# Editing a nanobody against ribosomal protein uL23

The target is bacterial large ribosomal subunit protein uL23: MSTIYDVLRRPLITEKTNYQAGKLHQYVFEVADDATRTLVKDAVEKIFNVTVLRVNLINVPAKQSRRGRSRRVVVTREGYKKAIVTLAPEDSIPLFEGV

The starting nanobody, numbered sequentially along its chain: QVQLVESGGGLVQAGGSLRLSCAASGLTDSIRIMAWFRRAPGKEREFVAAITLIFGITYYADSVKGRFTISRDHAKNTVSLQMNSLRPEDTAVYYCAALTRMIELSRVKVETMDYWGQGTRVTVSA

A model of the two together, with the target as the first chain:
Amino acid sequence: MSTIYDVLRRPLITEKTNYQAGKLHQYVFEVADDATRTLVKDAVEKIFNVTVLRVNLINVPAKQSRRGRSRRVVVTREGYKKAIVTLAPEDSIPLFEGV
Amino acid sequence: QVQLVESGGGLVQAGGSLRLSCAASGLTDSIRIMAWFRRAPGKEREFVAAITLIFGITYYADSVKGRFTISRDHAKNTVSLQMNSLRPEDTAVYYCAALTRMIELSRVKVETMDYWGQGTRVTVSA
């Protein structure tokens, strides 16, 4: 069972998530499969000392493809859970600065 | 509450390499950032490198960028500083420090740190 110290696996950094952080105060993380909205909220608030207004959880399904002439189905990307975390307007998460 | 113990210091020739380690013990769940500082003879303590314990994001002083690498070992609550291409001006006592708040790493400085180790001496000979 995940705790507040290991529920957040990594920040997800893409062109879309950079826009979300900069304009919408939304920060996107890959989270543990057993994450709940409450656990993610508690973790983000405690670790980053911020106020979380909302957490949305999304299960991203595994990506599959047929491989070559064999017609085998191969998993090319495992499924994962992501969290979109909306912060109070005055708060930010500093992990994305300086690049 | 938190104890930090440095190791790995010593004497090394210019151009050489050295790996420092810092082991944290005690109430380590509260640590957010670990950092290395150094104090050269006759100088003030200066920032060297920092790492966030969540996600492992790093930040380096310009004087060491590209030569030093800070890293963490989750299993042992240990942070390391790999020092390559050492120069005589890197001679200093190196200190491990810990901060129990998350801040932008560029704002890490002596006054921000909550806990300090005893220091380990590094001497780089010409």

All structures and binding outcomes here come from computation, and none has been measured.

## Step 1: R32K and E104D

What happens when the binder's Arg32 in CDR1 becomes lysine and its Glu104 in CDR3 becomes aspartate?

Prediction: The pair ranks lower than the starting design, which remains the template for further edits. Arg32 rests against target Ile47, while Glu104 lies near the similarly charged target Glu97. Both edits preserve charge, yet the variant cannot be placed reliably, and neither edit can be blamed alone.

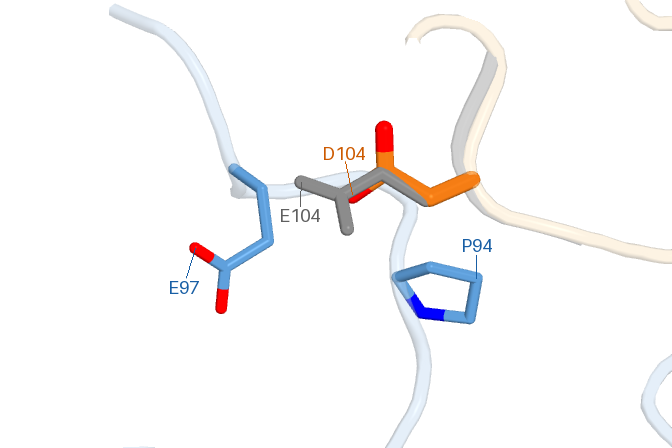
E104D overlaid on the template's pose near target Pro94 and Glu97, with the old side chain gray, the new one orange and target residues blue. These views use one predicted model apiece and draw its polar contacts as dashes; the text follows the consensus of the predictions, so the two can differ.

## Step 2: I54Y

How does tyrosine fare in place of the binder's Ile54 in CDR2?

Prediction: The calculation disfavors it, so Ile54 stays. Isoleucine makes nonpolar contact with target Leu8 and Ile47. With tyrosine on this template, no dependable complex emerges to explain the loss.

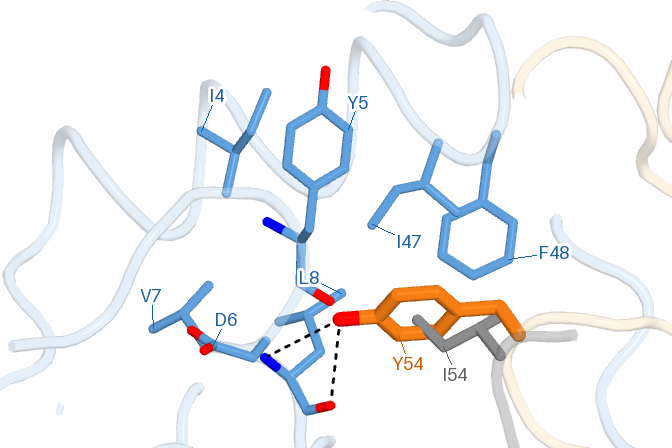
I54Y beside target residues Ile4 to Leu8, Ile47 and Phe48.

## Step 3: D29I and M102D

What if the binder's Asp29 in CDR1 becomes isoleucine and its Met102 in CDR3 becomes aspartate?

Prediction: Together they are predicted to diminish binding and are dropped. Asp29 touches target Tyr5, and Met102 lies against target Phe48. A charge beside that ring may be costly, but the variant's placement is uncertain and the edits are not tested separately.

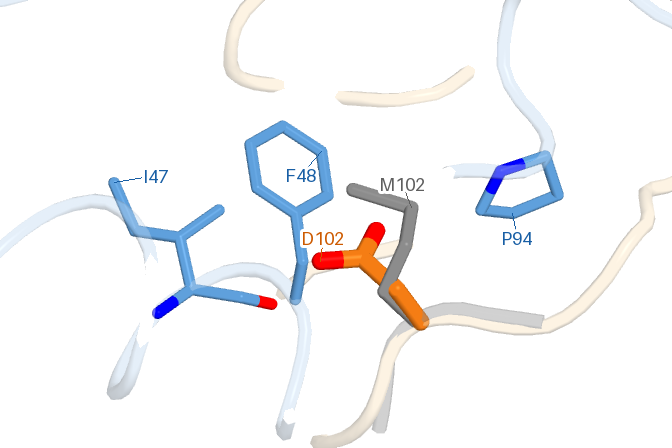
M102D overlaid on the template's pose near target Ile47, Phe48 and Pro94.

## Step 4: F55W

What does tryptophan do in place of the binder's Phe55 in CDR2?

Prediction: It ranks lower, and Phe55 is retained. The phenyl ring nestles among target Leu8, Arg9, Arg10, Pro11, Phe29 and Leu95. A larger ring may not fit there, though the variant gives no trustworthy pose to confirm this.

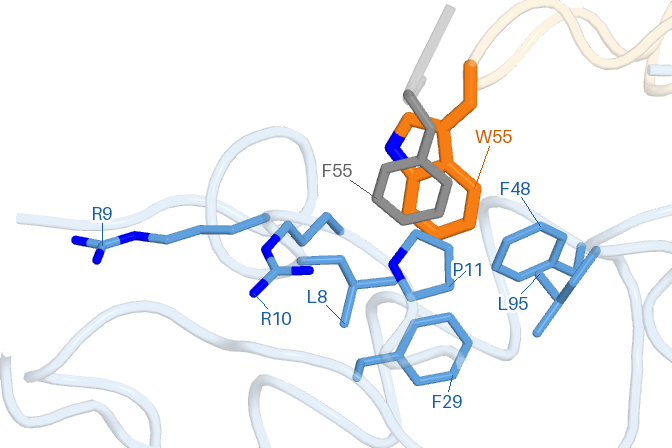
F55W among target residues Leu8 to Pro11, Phe29, Phe48 and Leu95.

## Step 5: R32W

What follows from replacing the binder's Arg32 with tryptophan?

Prediction: The edit is disfavored, leaving the template unchanged. Arginine lies along target Ile47, whereas the tryptophan variant has no clear binding position. A large hydrophobic ring apparently cannot stand in for the flexible, charged chain.

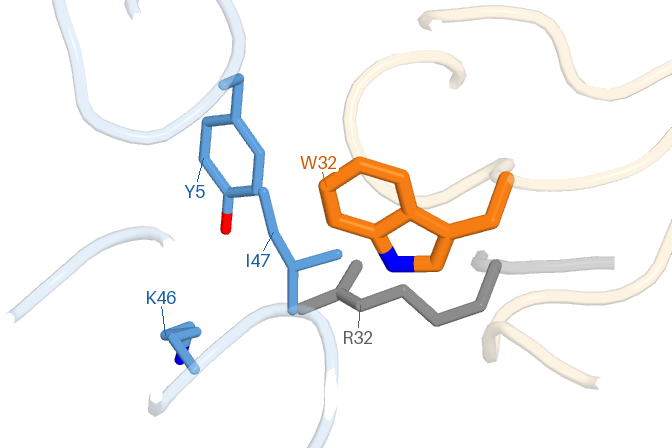
R32W near target Tyr5, Lys46 and Ile47.

## Step 6: M102V

How does the design respond when the binder's Met102 becomes valine?

Prediction: M102V is predicted to boost binding and enters the template. Methionine contacts target Phe48; valine keeps that contact and adds target Pro94 and Leu95. Its compact, branched shape may let CDR3 settle closer to this nonpolar patch.

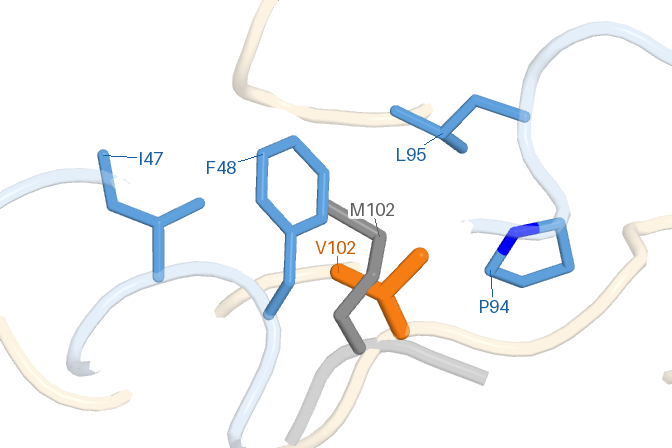
M102V with target Ile47, Phe48, Pro94 and Leu95.

## Step 7: R32S and E104D

What if the binder's Arg32 becomes serine while its Glu104 becomes aspartate?

Prediction: This variant ranks far lower and is set aside. In the current template, Arg32 touches target Ile47 and hydrogen-bonds to its backbone, while Glu104 rests on target Pro94 and Glu97. Shorter side chains may fail to reach these partners, but without a reliable pose or single edits the cause stays open.

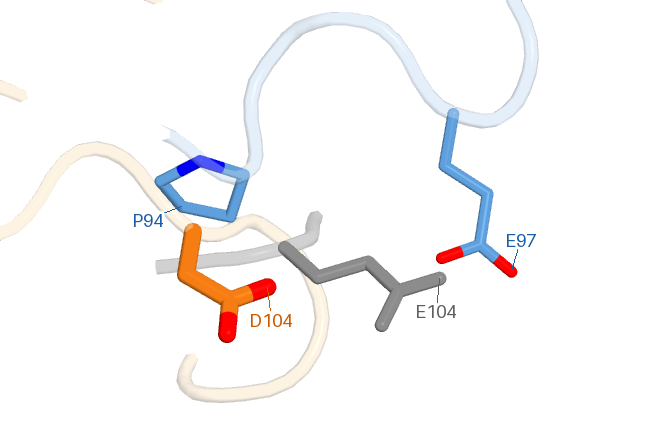
E104D superposed on the template's pose beside target Pro94 and Glu97.

## Step 8: T52I and E104Y

What comes of changing the binder's Thr52 in CDR2 to isoleucine and its Glu104 to tyrosine?

Prediction: The calculation favors the pair, and both are carried forward. Tyr104 keeps the contacts with target Pro94 and Glu97 without setting a negative charge beside Glu97. Ile52 only grazes target Leu95, which Thr52 lay against. Elsewhere, binder Phe55 gains target Phe48, while binder Ile57 and Val102 lose target Leu95. Relief of charge repulsion is a plausible reason, though neither edit is isolated.

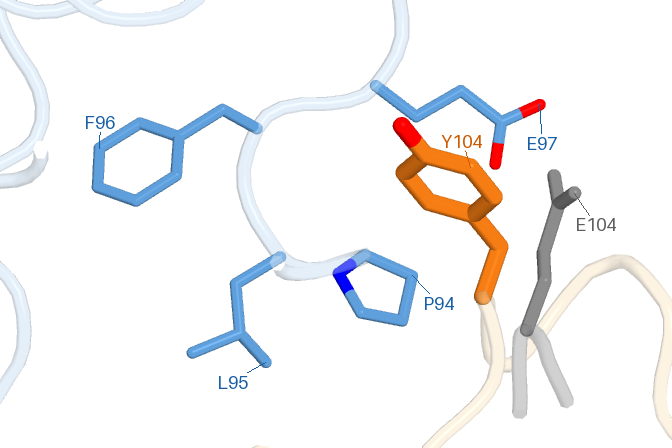
E104Y alongside target Pro94, Leu95, Phe96 and Glu97.

## Step 9: I103Y

How does tyrosine fare in place of the binder's Ile103 in CDR3?

Prediction: It is predicted to diminish binding sharply, so Ile103 stays. Isoleucine only brushes target Pro94, and the variant cannot be positioned with confidence. Such a light contact does not explain so large a drop.

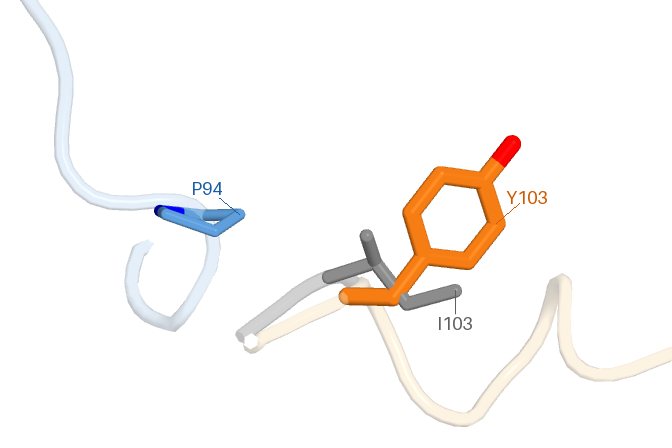
I103Y next to target Pro94.

## Step 10: I103N

What happens with asparagine at the binder's position 103?

Prediction: The design ranks far lower, and the template holds. Isoleucine's faint contact with target Pro94 gives way to an uncertain complex. Since both an aromatic and a small polar replacement fare badly, Ile103 may help maintain the shape of CDR3.

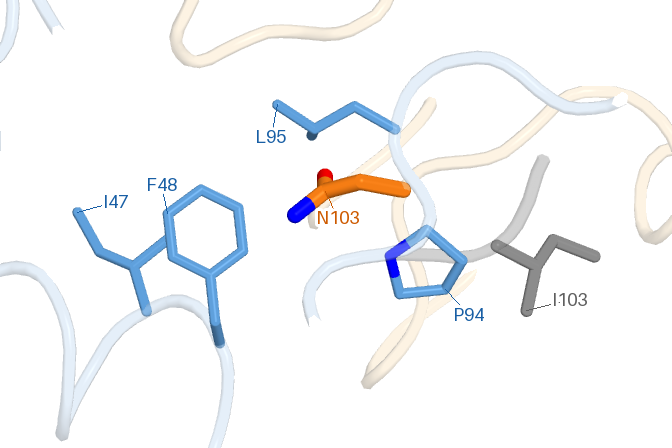
I103N near target Ile47, Phe48, Pro94 and Leu95.

## Step 11: I54Y

What does changing the binder's Ile54 to tyrosine do on the current template?

Prediction: It ranks higher and becomes the new template. Tyr54 preserves isoleucine's contacts with target Leu8 and Ile47, adds target Tyr5, and hydrogen-bonds to the target backbone at Ile4, Asp6, Val7 and Leu8. The ring seems to cover nonpolar surface while carrying its hydroxyl to the backbone. This same edit is disfavored in step 2, so its benefit appears to depend on the edits adopted since.

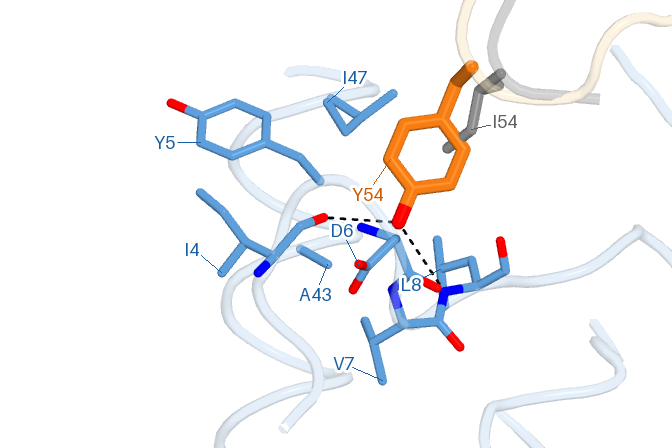
I54Y with target residues Ile4 to Leu8, Ala43 and Ile47.

## Step 12: Y54V

What if the binder's Tyr54 becomes valine?

Prediction: Valine is disfavored, and Tyr54 remains. Only the contact with target Ile47 survives; the backbone hydrogen bonds and the contacts with target Tyr5 and Leu8 disappear. Valine has no hydroxyl and is probably too short to span the site.

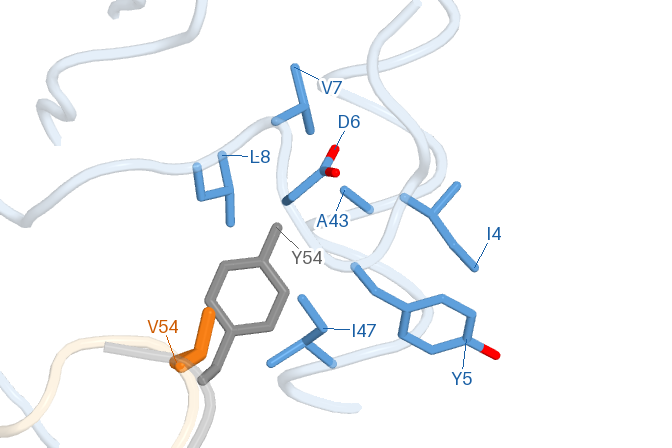
Y54V beside target residues Ile4 to Leu8, Ala43 and Ile47.

## Step 13: V102P and Y104F

How does the design respond when the binder's Val102 becomes proline and its Tyr104 becomes phenylalanine?

Prediction: The calculation strongly disfavors the pair, and neither is kept. Proline touches target Phe48 and Pro94, as valine does. Phe104 retains tyrosine's contacts with target Pro94, Leu95 and Glu97 and adds Phe96, but loses the hydrogen bond to Glu97. That loss, proline's constraint on the loop, or both could be responsible.

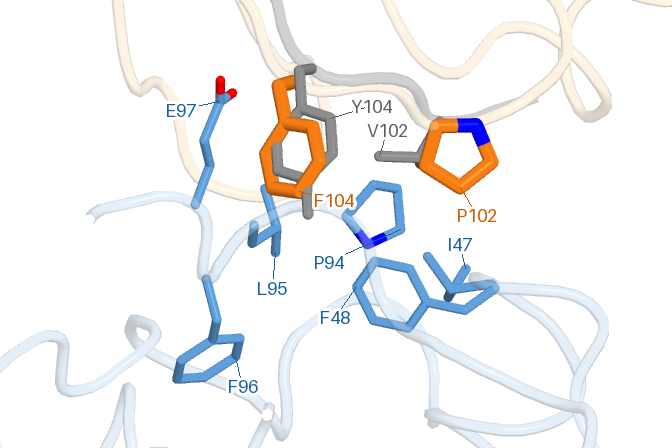
V102P and Y104F with target Ile47, Phe48 and Pro94 to Glu97.

## Step 14: Y104G

What follows from putting glycine in place of the binder's Tyr104?

Prediction: Y104G is predicted to diminish binding and is not adopted. Glycine merely skims target Pro94 and Leu95, the hydrogen bond to target Glu97 is gone, and binder Val102 loses target Pro94. Glycine is uncharged too, so tyrosine seems to contribute more than the absence of repulsion.

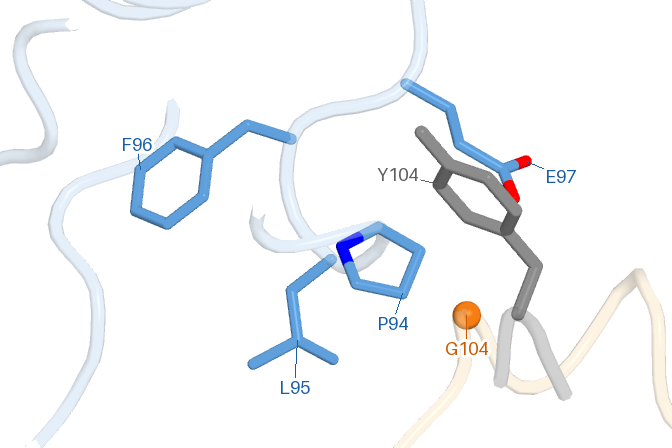
Y104G beside target Pro94, Leu95, Phe96 and Glu97.

## Step 15: R32N

How does asparagine fare in place of the binder's Arg32?

Prediction: It ranks far lower, so arginine stays. Arg32 lies against target Ile47 and hydrogen-bonds to the backbone of target Lys46 and Ile47. Asparagine keeps only the bond to Ile47, and binder Val102 loses target Pro94. Arginine's reach and broad hydrogen-bonding tip probably both matter, consistent with the other replacements tried here.

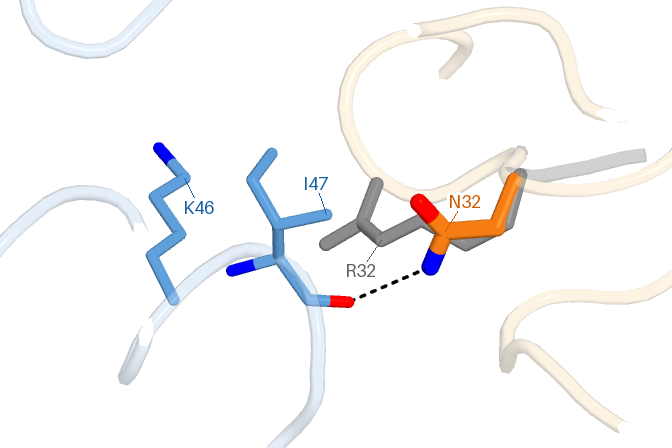
R32N next to target Lys46 and Ile47.

## Step 16: R32K and F55Y

What happens when the binder's Arg32 becomes lysine and its Phe55 becomes tyrosine?

Prediction: These edits are predicted to diminish binding greatly and are discarded. In the template, Arg32 bonds to the target backbone and Phe55 fills the pocket around target Phe29 and Phe48. The variant has no dependable pose. Lysine may bond less well, or the added hydroxyl may be poorly accommodated, but the effects cannot be separated.

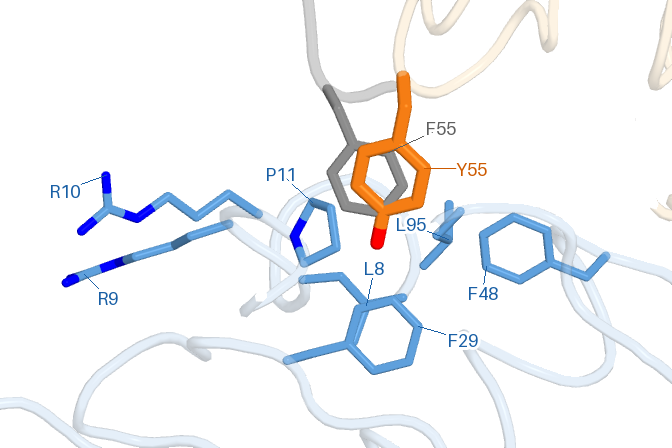
F55Y among target residues Leu8 to Pro11, Phe29, Phe48 and Leu95.

## Step 17: F55M

What does methionine do in place of the binder's Phe55?

Prediction: It is strongly disfavored, and Phe55 is retained. Methionine still reaches target Leu8, Arg9, Phe29, Phe48 and Leu95, but misses Arg10 and Pro11. Binder Tyr54 also loses its hydrogen bonds to target Ile4, Asp6 and Val7. The rigid phenyl ring may both fill the pocket and hold its neighbor in position.

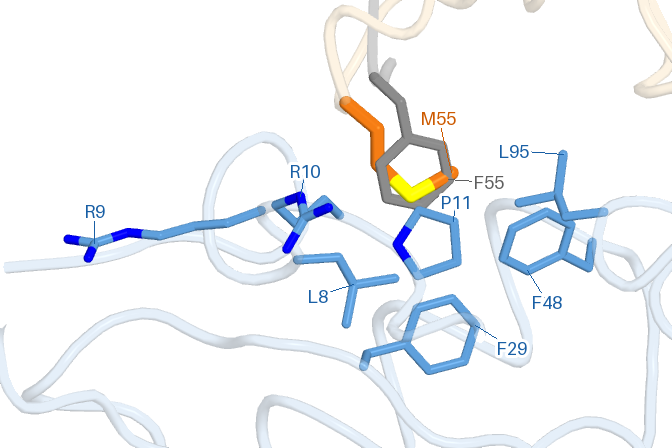
F55M with target residues Leu8 to Pro11, Phe29, Phe48 and Leu95.

## Step 18: V102M

What if the binder's Val102 returns to methionine?

Prediction: The variant ranks lower, so valine stays. Both side chains touch target Phe48 and Pro94, so the contacts do not explain the difference, although the preference agrees with step 6.

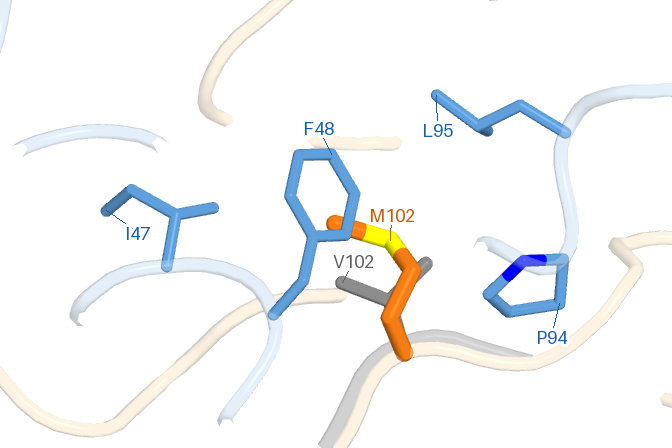
V102M near target Ile47, Phe48, Pro94 and Leu95.

## The design with T52I, I54Y, M102V and E104Y

The best design overall is the template from step 11: QVQLVESGGGLVQAGGSLRLSCAASGLTDSIRIMAWFRRAPGKEREFVAAIILYFGITYYADSVKGRFTISRDHAKNTVSLQMNSLRPEDTAVYYCAALTRVIYLSRVKVETMDYWGQGTRVTVSA

It ranks far higher than the starting nanobody, and its interface is predicted with moderate confidence.

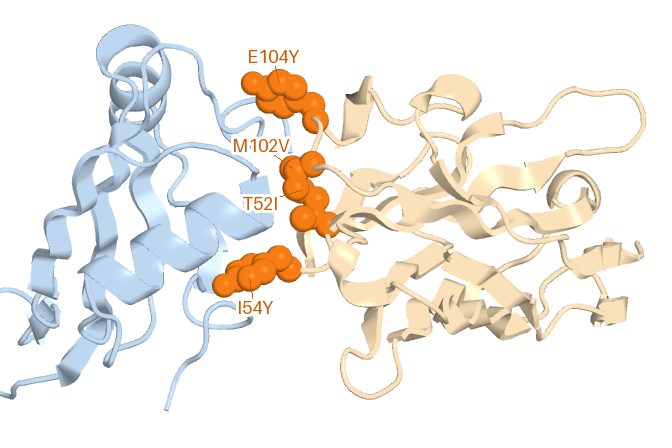
The whole final complex, with the target pale blue, the binder pale orange and the side chains that differ from the start as orange spheres.

## What does uL23 want from a binder?

The predictions favor neighboring aromatic residues in CDR2. Binder Phe55 occupies a largely nonpolar pocket formed by target Leu8 to Pro11, Phe29, Phe48 and Leu95, with binder Ile57 also touching target Pro11. Binder Tyr54 combines ring packing with hydrogen bonds to the target's N-terminal backbone, though it is favored only after the edits at positions 52, 102 and 104. The contribution of binder Ile52 alone is unknown.

In the binder's other loops, the calculations favor arginine at 32 to reach the backbone of target Lys46 and Ile47, compact nonpolar valine at 102 against target Phe48 and Pro94, and tyrosine at 104 to cover target Pro94 and Leu95 and hydrogen-bond to Glu97. They also favor keeping binder Ile103, despite its slight contact.

The predictions argue against replacing binder Arg32 or Phe55, even with similar residues, and against shrinking either interface tyrosine. With less certainty, because the evidence comes from paired edits, they disfavor aspartate or proline at binder position 102 and an acidic side chain facing target Glu97.